Scientist: A tryptophan sits among the arginines of this site on the bacterial UPF0311 protein ASE78_17960. Here are the target and a nanobody designed against it, each numbered sequentially along its chain.

Target: MSALTLASLPAPLRSIATQPLFAMRFDVRGPENVGATPGADRRIGVITGGRFEGERLRGEVLDGGSDWQSVRRDGSWTLDVRVVLRTDDGALIGMTYGGVRRGPPEILAALARGEDVDPASYYFRSNPVFETASEKYAWLNGILAIGTGHRFPDGPLYSIFEVL

Starting nanobody: QVQLQESGGGLVQAGGSLRLSCAASGSSISSNYVGWYRQAPGKQRELLASISSVFVIYYADSVKDRFTISRDNAKNTVYLQINSLKPEDTAVYYCNSANFWDGGPVYTYWGQGTQVTVSS

Co-folded model of the target and the binder:
């Protein structure tokens, strides 16, 4: 009797493939330290701009987004981001994502100080979703995405992938 | 807009102890990572210990079991208890406070340092 395992599933259900979507960076003001609330140790960044660049779309991150991060009791972080993207040809795309950042305490402390650390030394992943009324970019409404990111000394940079 | 002032250093005989303090003014550091560093002449500055806003603590292997970091957010102060001191612990000791979130620009603040000298 085989157990329910990934290996026992039909081939399309055994793995997930991705392809590049775009790189993205934010311009951020803050953090606004709301602090230790009953529900979260809350930090809020105001996203004032940025850019994204990929083969199929590129453009700017609009002023007015935010990143609602929390610090959990084990020192890991979660993200809750909402932004609007504007493509170079004028389409508007809503983008939202959660995320998790965790790693060894000394690596997280180094990141907090703005030191340049190896991106492979910690875990930073996000799950973007998109919405748009643009006919050209409507395919974004029908996908899921996954991202990895890294905090450079001058701010975060993300690499976003379409889940196939 | 945060100023840090270390204190508690001095001359001590080997085997002795000191309690270093890092007092912050200007604004609260309760949401920040705070770390203690030291730098001996001709050496690179080394991280000894850090404490997060949620009291997650790191110690370098070189000082593990001899040094203890703590924070008192009501006094806006972080401490480093340094025990069983050896001549090789002689250095200027610095505290550093850094923003606790990594989504945007980094704001870091360093103190001026306090000298610890351990005689044999």
């Amino acid at each position: 009797m085989s157990a329910l395992t990934l290996a026992s599933l039909p081939a399309p259900l055994r793995s997930i493939a991705t392809q590049p979507l775009f790189a993205m960076r934010f311009d951020v003001r803050g953090p606004e330290n709301v602090g230790a609330t009953p529900g979260a140790d809350r930090r809020i960044g105001v996203i004032t701009g940025g850019r994204f660049e990929g083969e199929r779309l590129r453009g700017e991150v609009l002023d007015g987004g935010s990143d609602w991060q929390s610090v959990r009791r084990d020192g890991s972080w979660t993200l809750d981001v909402r932004v609007v993207l504007r493509t170079d040809d004028g389409a508007l795309i809503g983008m939202t994502y959660g995320g998790v950042r965790r790693g060894p305490p000394e690596i997280l402390a180094a990141l907090a100080r703005g030191e340049d650390v190896d991106p492979a030394s910690y875990y930073f992943r996000s799950n973007p979703v998109f919405e748009t009324a643009s006919e050209k970019y409507a395919w974004l409404n029908g996908i899921l995405a996954i991202g990895t990111g890294h905090r450079f000394p001058d701010g975060p940079l993300y690499s976003i992938f379409e889940v196939l | 807009q945060v100023q840090l002032q270390e204190s508690g250093g001095g001359l001590v005989q080997a085997g002795g102890s000191l309690r270093l303090s890092c007092a912050a003014s200007g604004s609260s550091i309760s949401s920040n990572y705070v770390g203690w560093y030291r730098q001996a002449p001709g050496k690179q500055r080394e991280l000894l210990a850090s404490i997060s806003s949620v009291f997650v603590i790191y110690y370098a292997d070189s000082v593990k079991d001899r040094f203890t970091i703590s924070r008192d957010n009501a006094k806006n102060t972080v401490y480093l208890q340094i025990n069983s001191l050896k001549p090789e612990d002689t250095a200027v000791y610095y505290c550093n406070s850094a923003n606790f979130w990594d989504g945007g620009p980094v704001y870091t603040y360093w103190g001026q340092g306090t000298q610890v000298t351990v005689s044999s």

Colleague: That is the target's Trp77, on a strand, and the site also takes in a helix spanning Pro105 to Arg113. Every structure and outcome here is computed, with nothing measured in a lab.

Scientist: Suppose Ser50Arg goes into the binder's CDR2. What happens to binding?

Colleague: It would probably weaken. Ser50 only grazes the target's Ala109, and with arginine there is no reliable pose. A long, charged side chain may be unwelcome beside that small nonpolar residue.

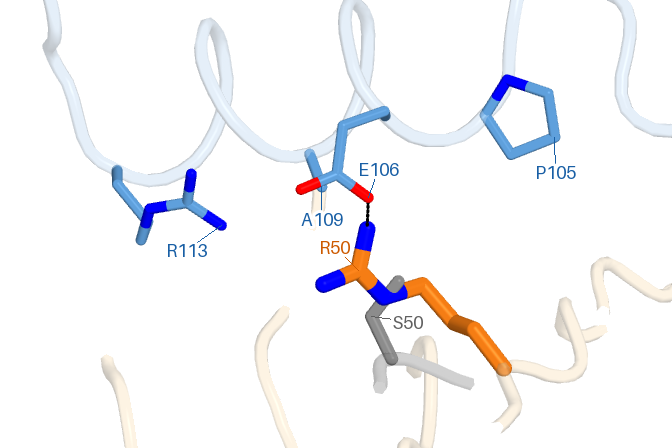
Ser50Arg near target Glu106, Ala109 and Arg113, with the old side chain gray, the new one orange and target residues blue. In every panel, a dashed line is a polar contact in that particular model; the description keeps to bonds found in a majority of the models.

Scientist: Rank Phe100Arg, in CDR3, against the baseline, our best design so far.

Colleague: The baseline is predicted to bind more strongly. Phe100 rests against the target's Trp77, while the arginine candidate has no dependable pose. Adding positive charge to an arginine-rich site could be the trouble.

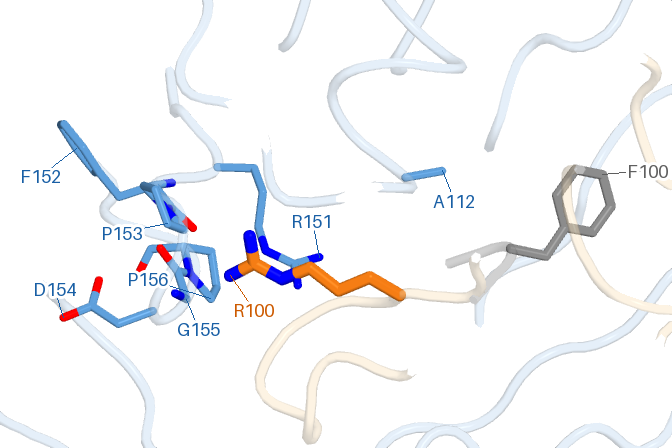
Phe100Arg overlaid on the baseline pose, with target Ala112, Arg151 and Pro153.

Scientist: Does Gly103Pro do anything to binding?

Colleague: Yes, it is expected to weaken it. This CDR3 glycine brushes the target's Val28, Gln69, Arg151 and Pro156. Proline leaves the pose uncertain, perhaps because its ring restricts the loop's backbone.

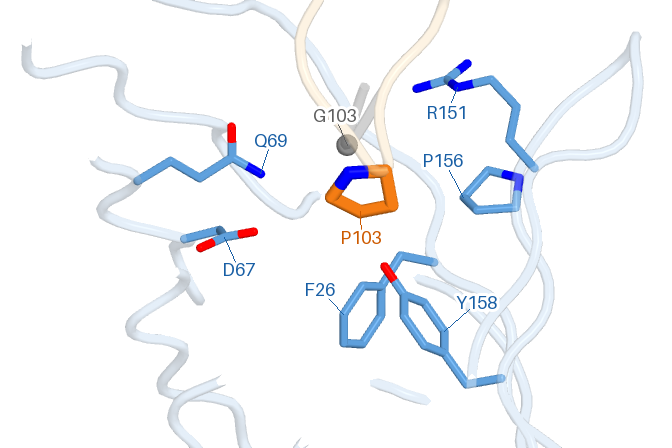
Gly103Pro with target Gln69, Arg151 and Pro156.

Scientist: What if position 50 takes leucine, Ser50Leu?

Colleague: Binding would likely improve greatly, and this becomes the baseline. Like serine, leucine only skims the target's Ala109, so its own contacts don't explain the gain. However, binder Tyr33 leaves Ala109 to pack against the target's Val71 and Trp77, hydrogen-bonding to the latter. A nonpolar neighbor may help it settle there.

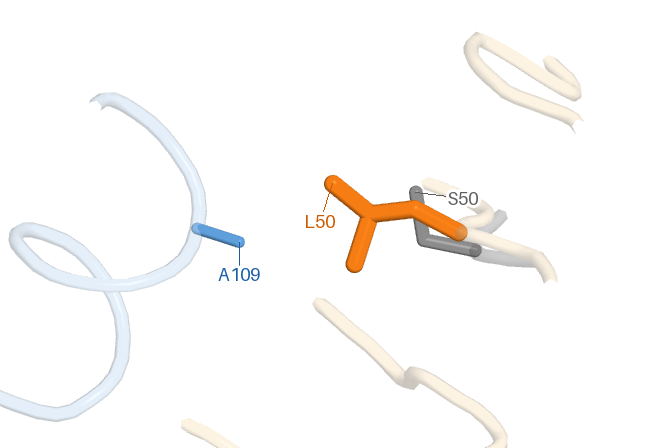
Ser50Leu beside target Ala109, with the old binder overlaid on the new pose.

Scientist: Which binds more strongly, Gly104Ala or that baseline?

Colleague: The baseline, by a wide predicted margin. CDR3's Gly104 lies lightly against the target's Val28 and Arg151. Alanine reaches the target's Asp154, but binder Ser52 and Asn99 lose hydrogen bonds to target Asp41 and Asn33, respectively. Even a methyl group may displace this loop.

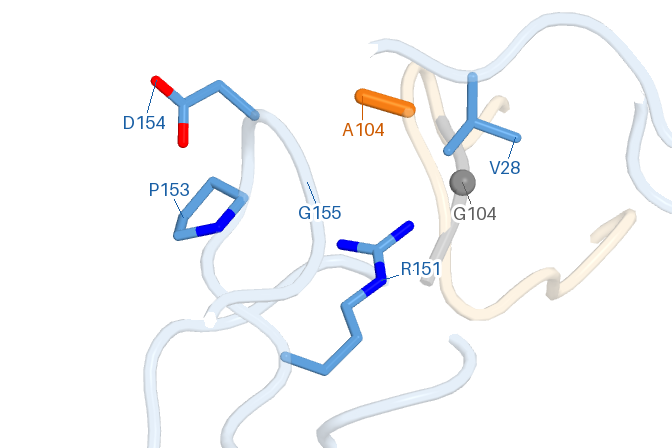
Gly104Ala with target Val28, Arg151 and Asp154.

Scientist: Do Phe55Gly, Phe100Ala and Asp102Asn together change anything?

Colleague: Yes, they strengthen predicted binding, and all three carry forward. In CDR2, Gly55 gives up phenylalanine's packing on the target's Arg72 and Arg73. In CDR3, Ala100 keeps the contact with target Trp77 and a backbone hydrogen bond to Arg43. Asn102 trades a salt bridge with the target's Arg101 for packing on Phe124 and a hydrogen bond to Tyr158. The pose shifts too, and no single mutation can take the credit.

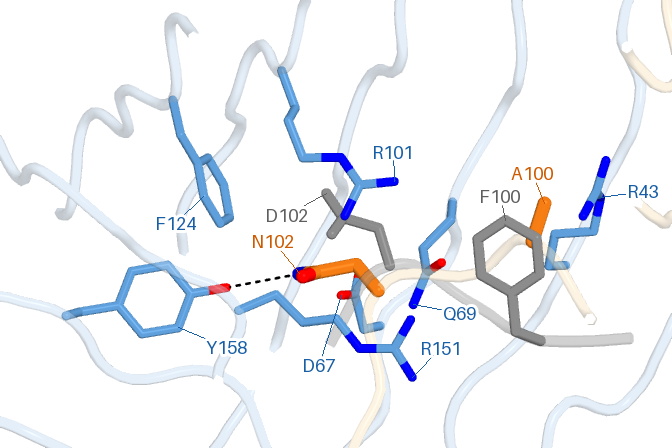
Asp102Asn and Phe100Ala with target Arg43, Gln69, Arg101, Phe124 and Tyr158.

Scientist: Suppose we introduce Gly104Phe. What then?

Colleague: Binding would probably weaken sharply. Where glycine just skirts the target, phenylalanine presses on its Asp154 and Gly155 and forms a backbone hydrogen bond with Val28. Meanwhile binder Ala100 loses its bond to target Arg43. Taken with alanine, this suggests the loop sits best with no side chain here.

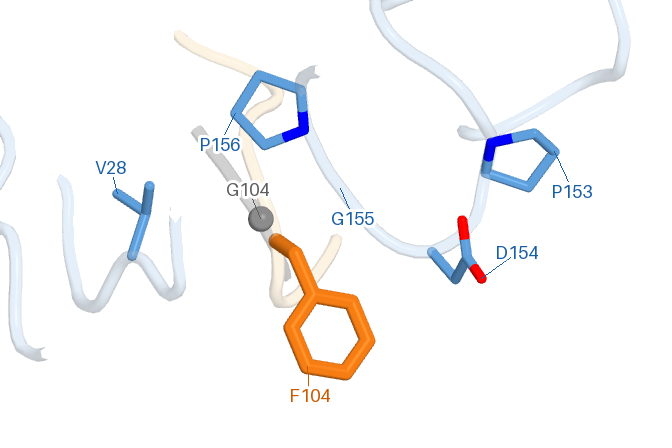
Gly104Phe with target Val28, Asp154 and Gly155.

Scientist: How does a candidate with Ser53Glu, Ala100Met and Thr108Trp rank?

Colleague: The baseline looks far stronger in the predictions. In CDR2, Glu53 replaces serine's hydrogen bonds to target Asp41 and Arg43 with a salt bridge to Arg43. Met100 extends to the target's Leu108 and Ala112 but loses the backbone bond to Arg43. CDR3's Trp108 leans on target Arg113, which threonine hardly reached. The added bulk may disturb the fit, though the mutations can't be judged separately.

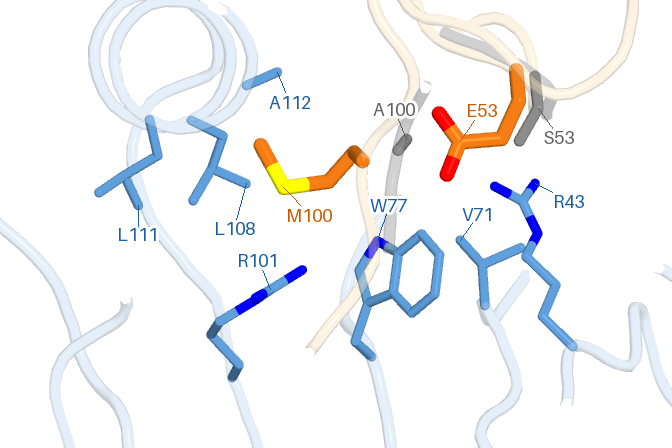
Ala100Met and Ser53Glu with target Arg43, Val71, Trp77, Leu108 and Ala112.

Scientist: Does Ser30Pro, in CDR1, affect binding?

Colleague: Yes, the prediction is much weaker binding. Neither residue keeps a stable contact with the target, yet binder Trp101 loses its backbone hydrogen bond to target Arg151. Proline may act indirectly by reshaping CDR1.

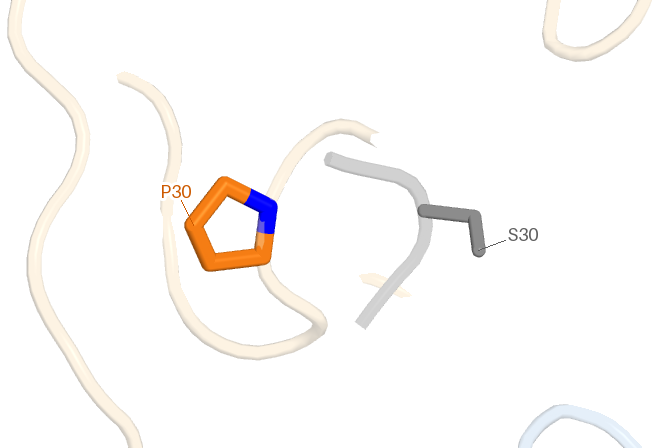
Ser30Pro, with the old binder overlaid on the new pose and no target residue close enough to show.

Scientist: What would Val54Trp do in CDR2?

Colleague: It would likely weaken binding considerably. Valine packs against the target's Val71. Tryptophan also covers the target's Asp41, Arg72 and Arg73 and adds hydrogen bonds to its backbone, but binder Val56 comes off target Pro105. The large ring may push CDR2 away from the helix.

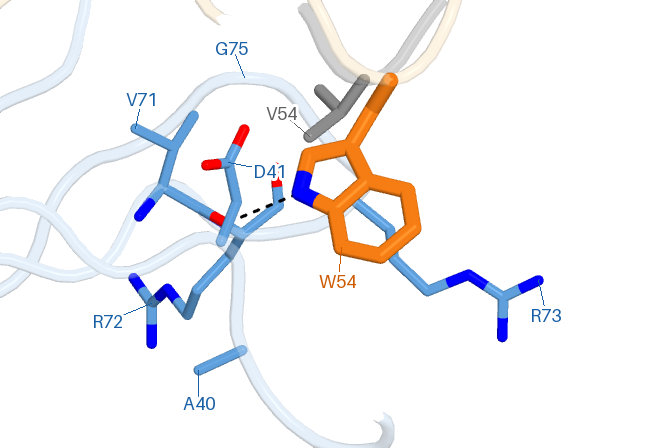
Val54Trp with target Asp41, Val71, Arg72 and Arg73.

Scientist: Rank the binder mutation Pro105Lys against the baseline.

Colleague: The baseline is expected to be stronger. This CDR3 proline's backbone hydrogen-bonds to the target's Arg151, which lysine merely grazes. Backbone bonds from binder Ala100 and Asn102 also disappear, so proline's rigidity probably helps hold the loop in shape.

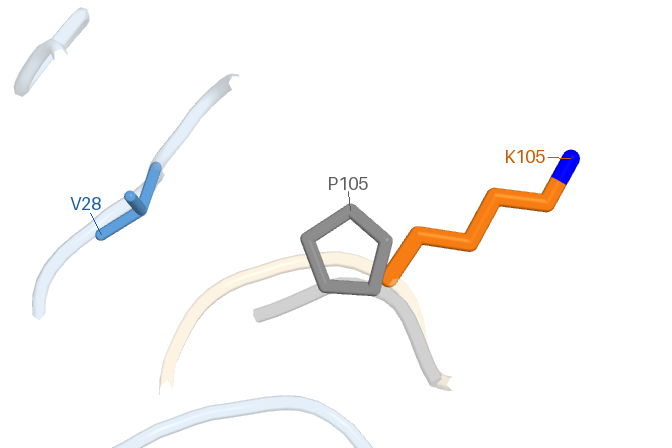
Binder Pro105Lys beside target Val28.

Scientist: Does Ser53Gly make any difference?

Colleague: Not really, it is predicted to be neutral, so serine stays. Glycine drops the hydrogen bonds to the target's Asp41 and Arg43, which suggests they contribute little overall.

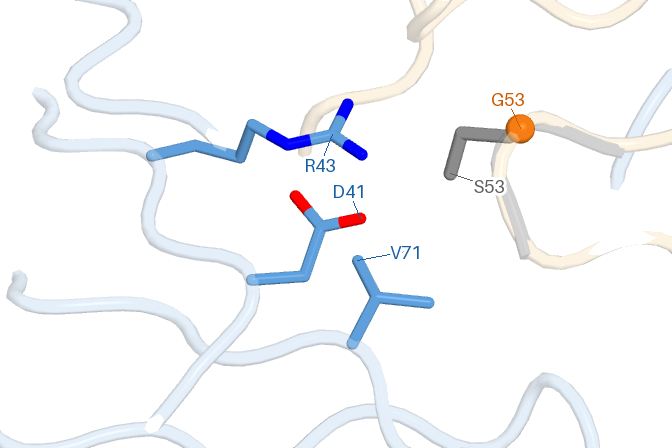
Ser53Gly with target Asp41, Arg43 and Val71.

Scientist: Suppose CDR3 gets Tyr107Arg. How does binding respond?

Colleague: It would probably weaken. Both residues hydrogen-bond to the backbone of the target's Gly30, but only tyrosine packs on its Pro31. Aromatic rings stack well against proline, and losing that may loosen the loop, since the backbone bonds from binder Ala100 and Asn102 vanish again.

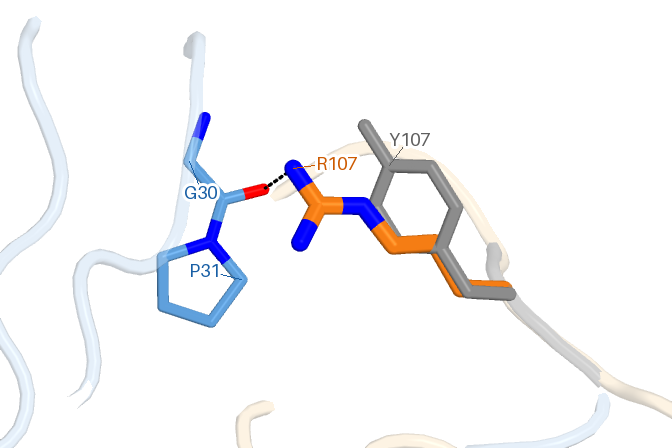
Tyr107Arg with target Gly30 and Pro31.

Scientist: Between Val54Tyr and the baseline, which is stronger?

Colleague: The baseline, and the predicted gap is large. Tyrosine spreads beyond the target's Val71 to Asp41, Arg72 and Arg73, hydrogen-bonding to Asp41's backbone. As with tryptophan, binder Val56 loses target Pro105, so a big aromatic here seems to cost more than it adds.

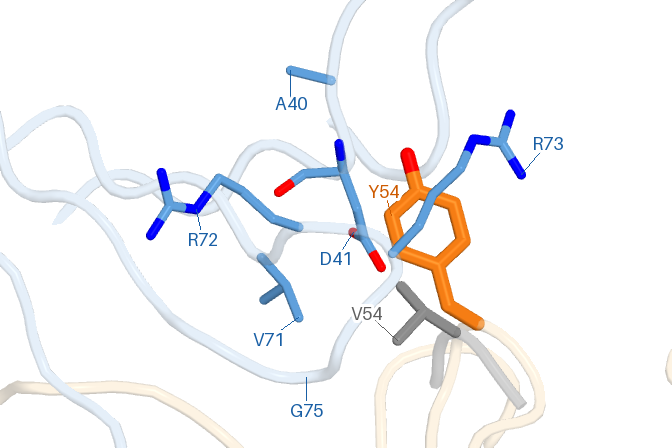
Val54Tyr with target Asp41, Val71, Arg72 and Arg73.

Scientist: Does Asn99Phe, in CDR3, change binding?

Colleague: Yes, it is predicted to strengthen it, and it joins the baseline. Asparagine packs only on the target's Pro31, whereas phenylalanine also reaches Asn33 and Arg43. A flat ring plausibly suits the faces of proline and arginine. Binder Ser31 also gains a hydrogen bond to target Asn33 while losing one to Arg43.

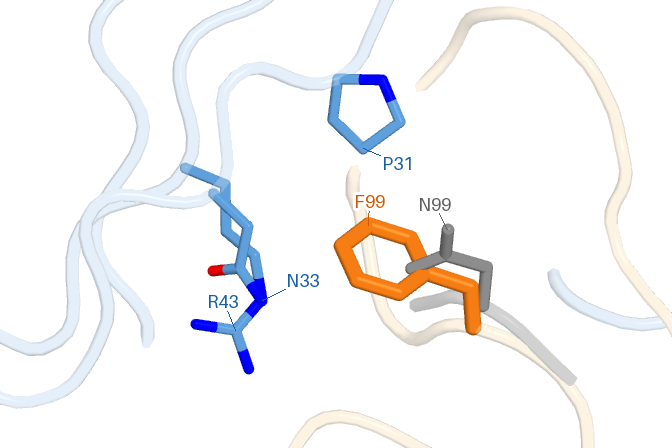
Asn99Phe with target Pro31, Asn33 and Arg43.

Scientist: Where does that leave the design?

Colleague: That candidate is the best overall, carrying Ser50Leu, Phe55Gly, Asn99Phe, Phe100Ala and Asp102Asn. Its modelled interface is confident, and its predicted binding is far better than the starting nanobody's.

Final nanobody: QVQLQESGGGLVQAGGSLRLSCAASGSSISSNYVGWYRQAPGKQRELLALISSVGVIYYADSVKDRFTISRDNAKNTVYLQINSLKPEDTAVYYCNSAFAWNGGPVYTYWGQGTQVTVSS

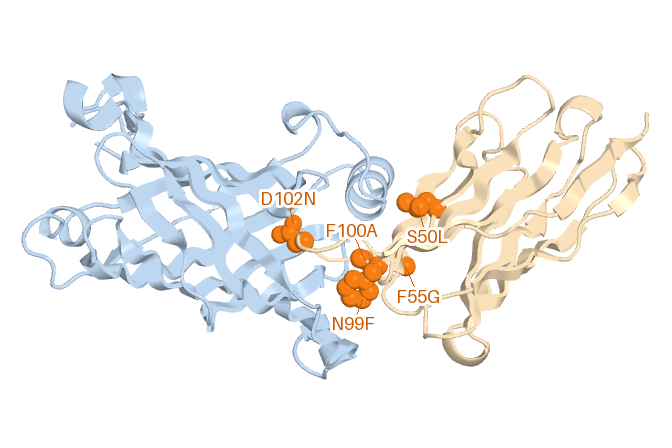
The final complex, with the target pale blue, the binder pale orange and the side chains changed from the start as orange spheres.

Scientist: So what does this target want from a binder?

Colleague: The predictions favor CDR3 aromatics around the target's Pro31, supplied by Phe99, Trp101 and Tyr107. Binder Gly103, Gly104 and Pro105 appear to shape that loop, whose backbone hydrogen-bonds to the target's Arg43, Gln69 and Arg151. Ala100 against target Trp77 and Asn102 against target Arg101 also fit, though their support comes only from a combined change.

Along the target's helix, the predictions favor nonpolar leucine at binder position 50, flanked by Tyr33, Val56 and Tyr58, with framework Tyr37 bonding to target Arg113. A compact valine at binder position 54 suits the target's Val71, while Ser53's side chain looks dispensable.

In the binder, they argue against arginine at 50, 100 or 107, lysine at 105, proline at 30 or 103, large aromatics at 54, and replacing Gly104. Extra contacts seem to pay only when the surrounding loops keep their fit.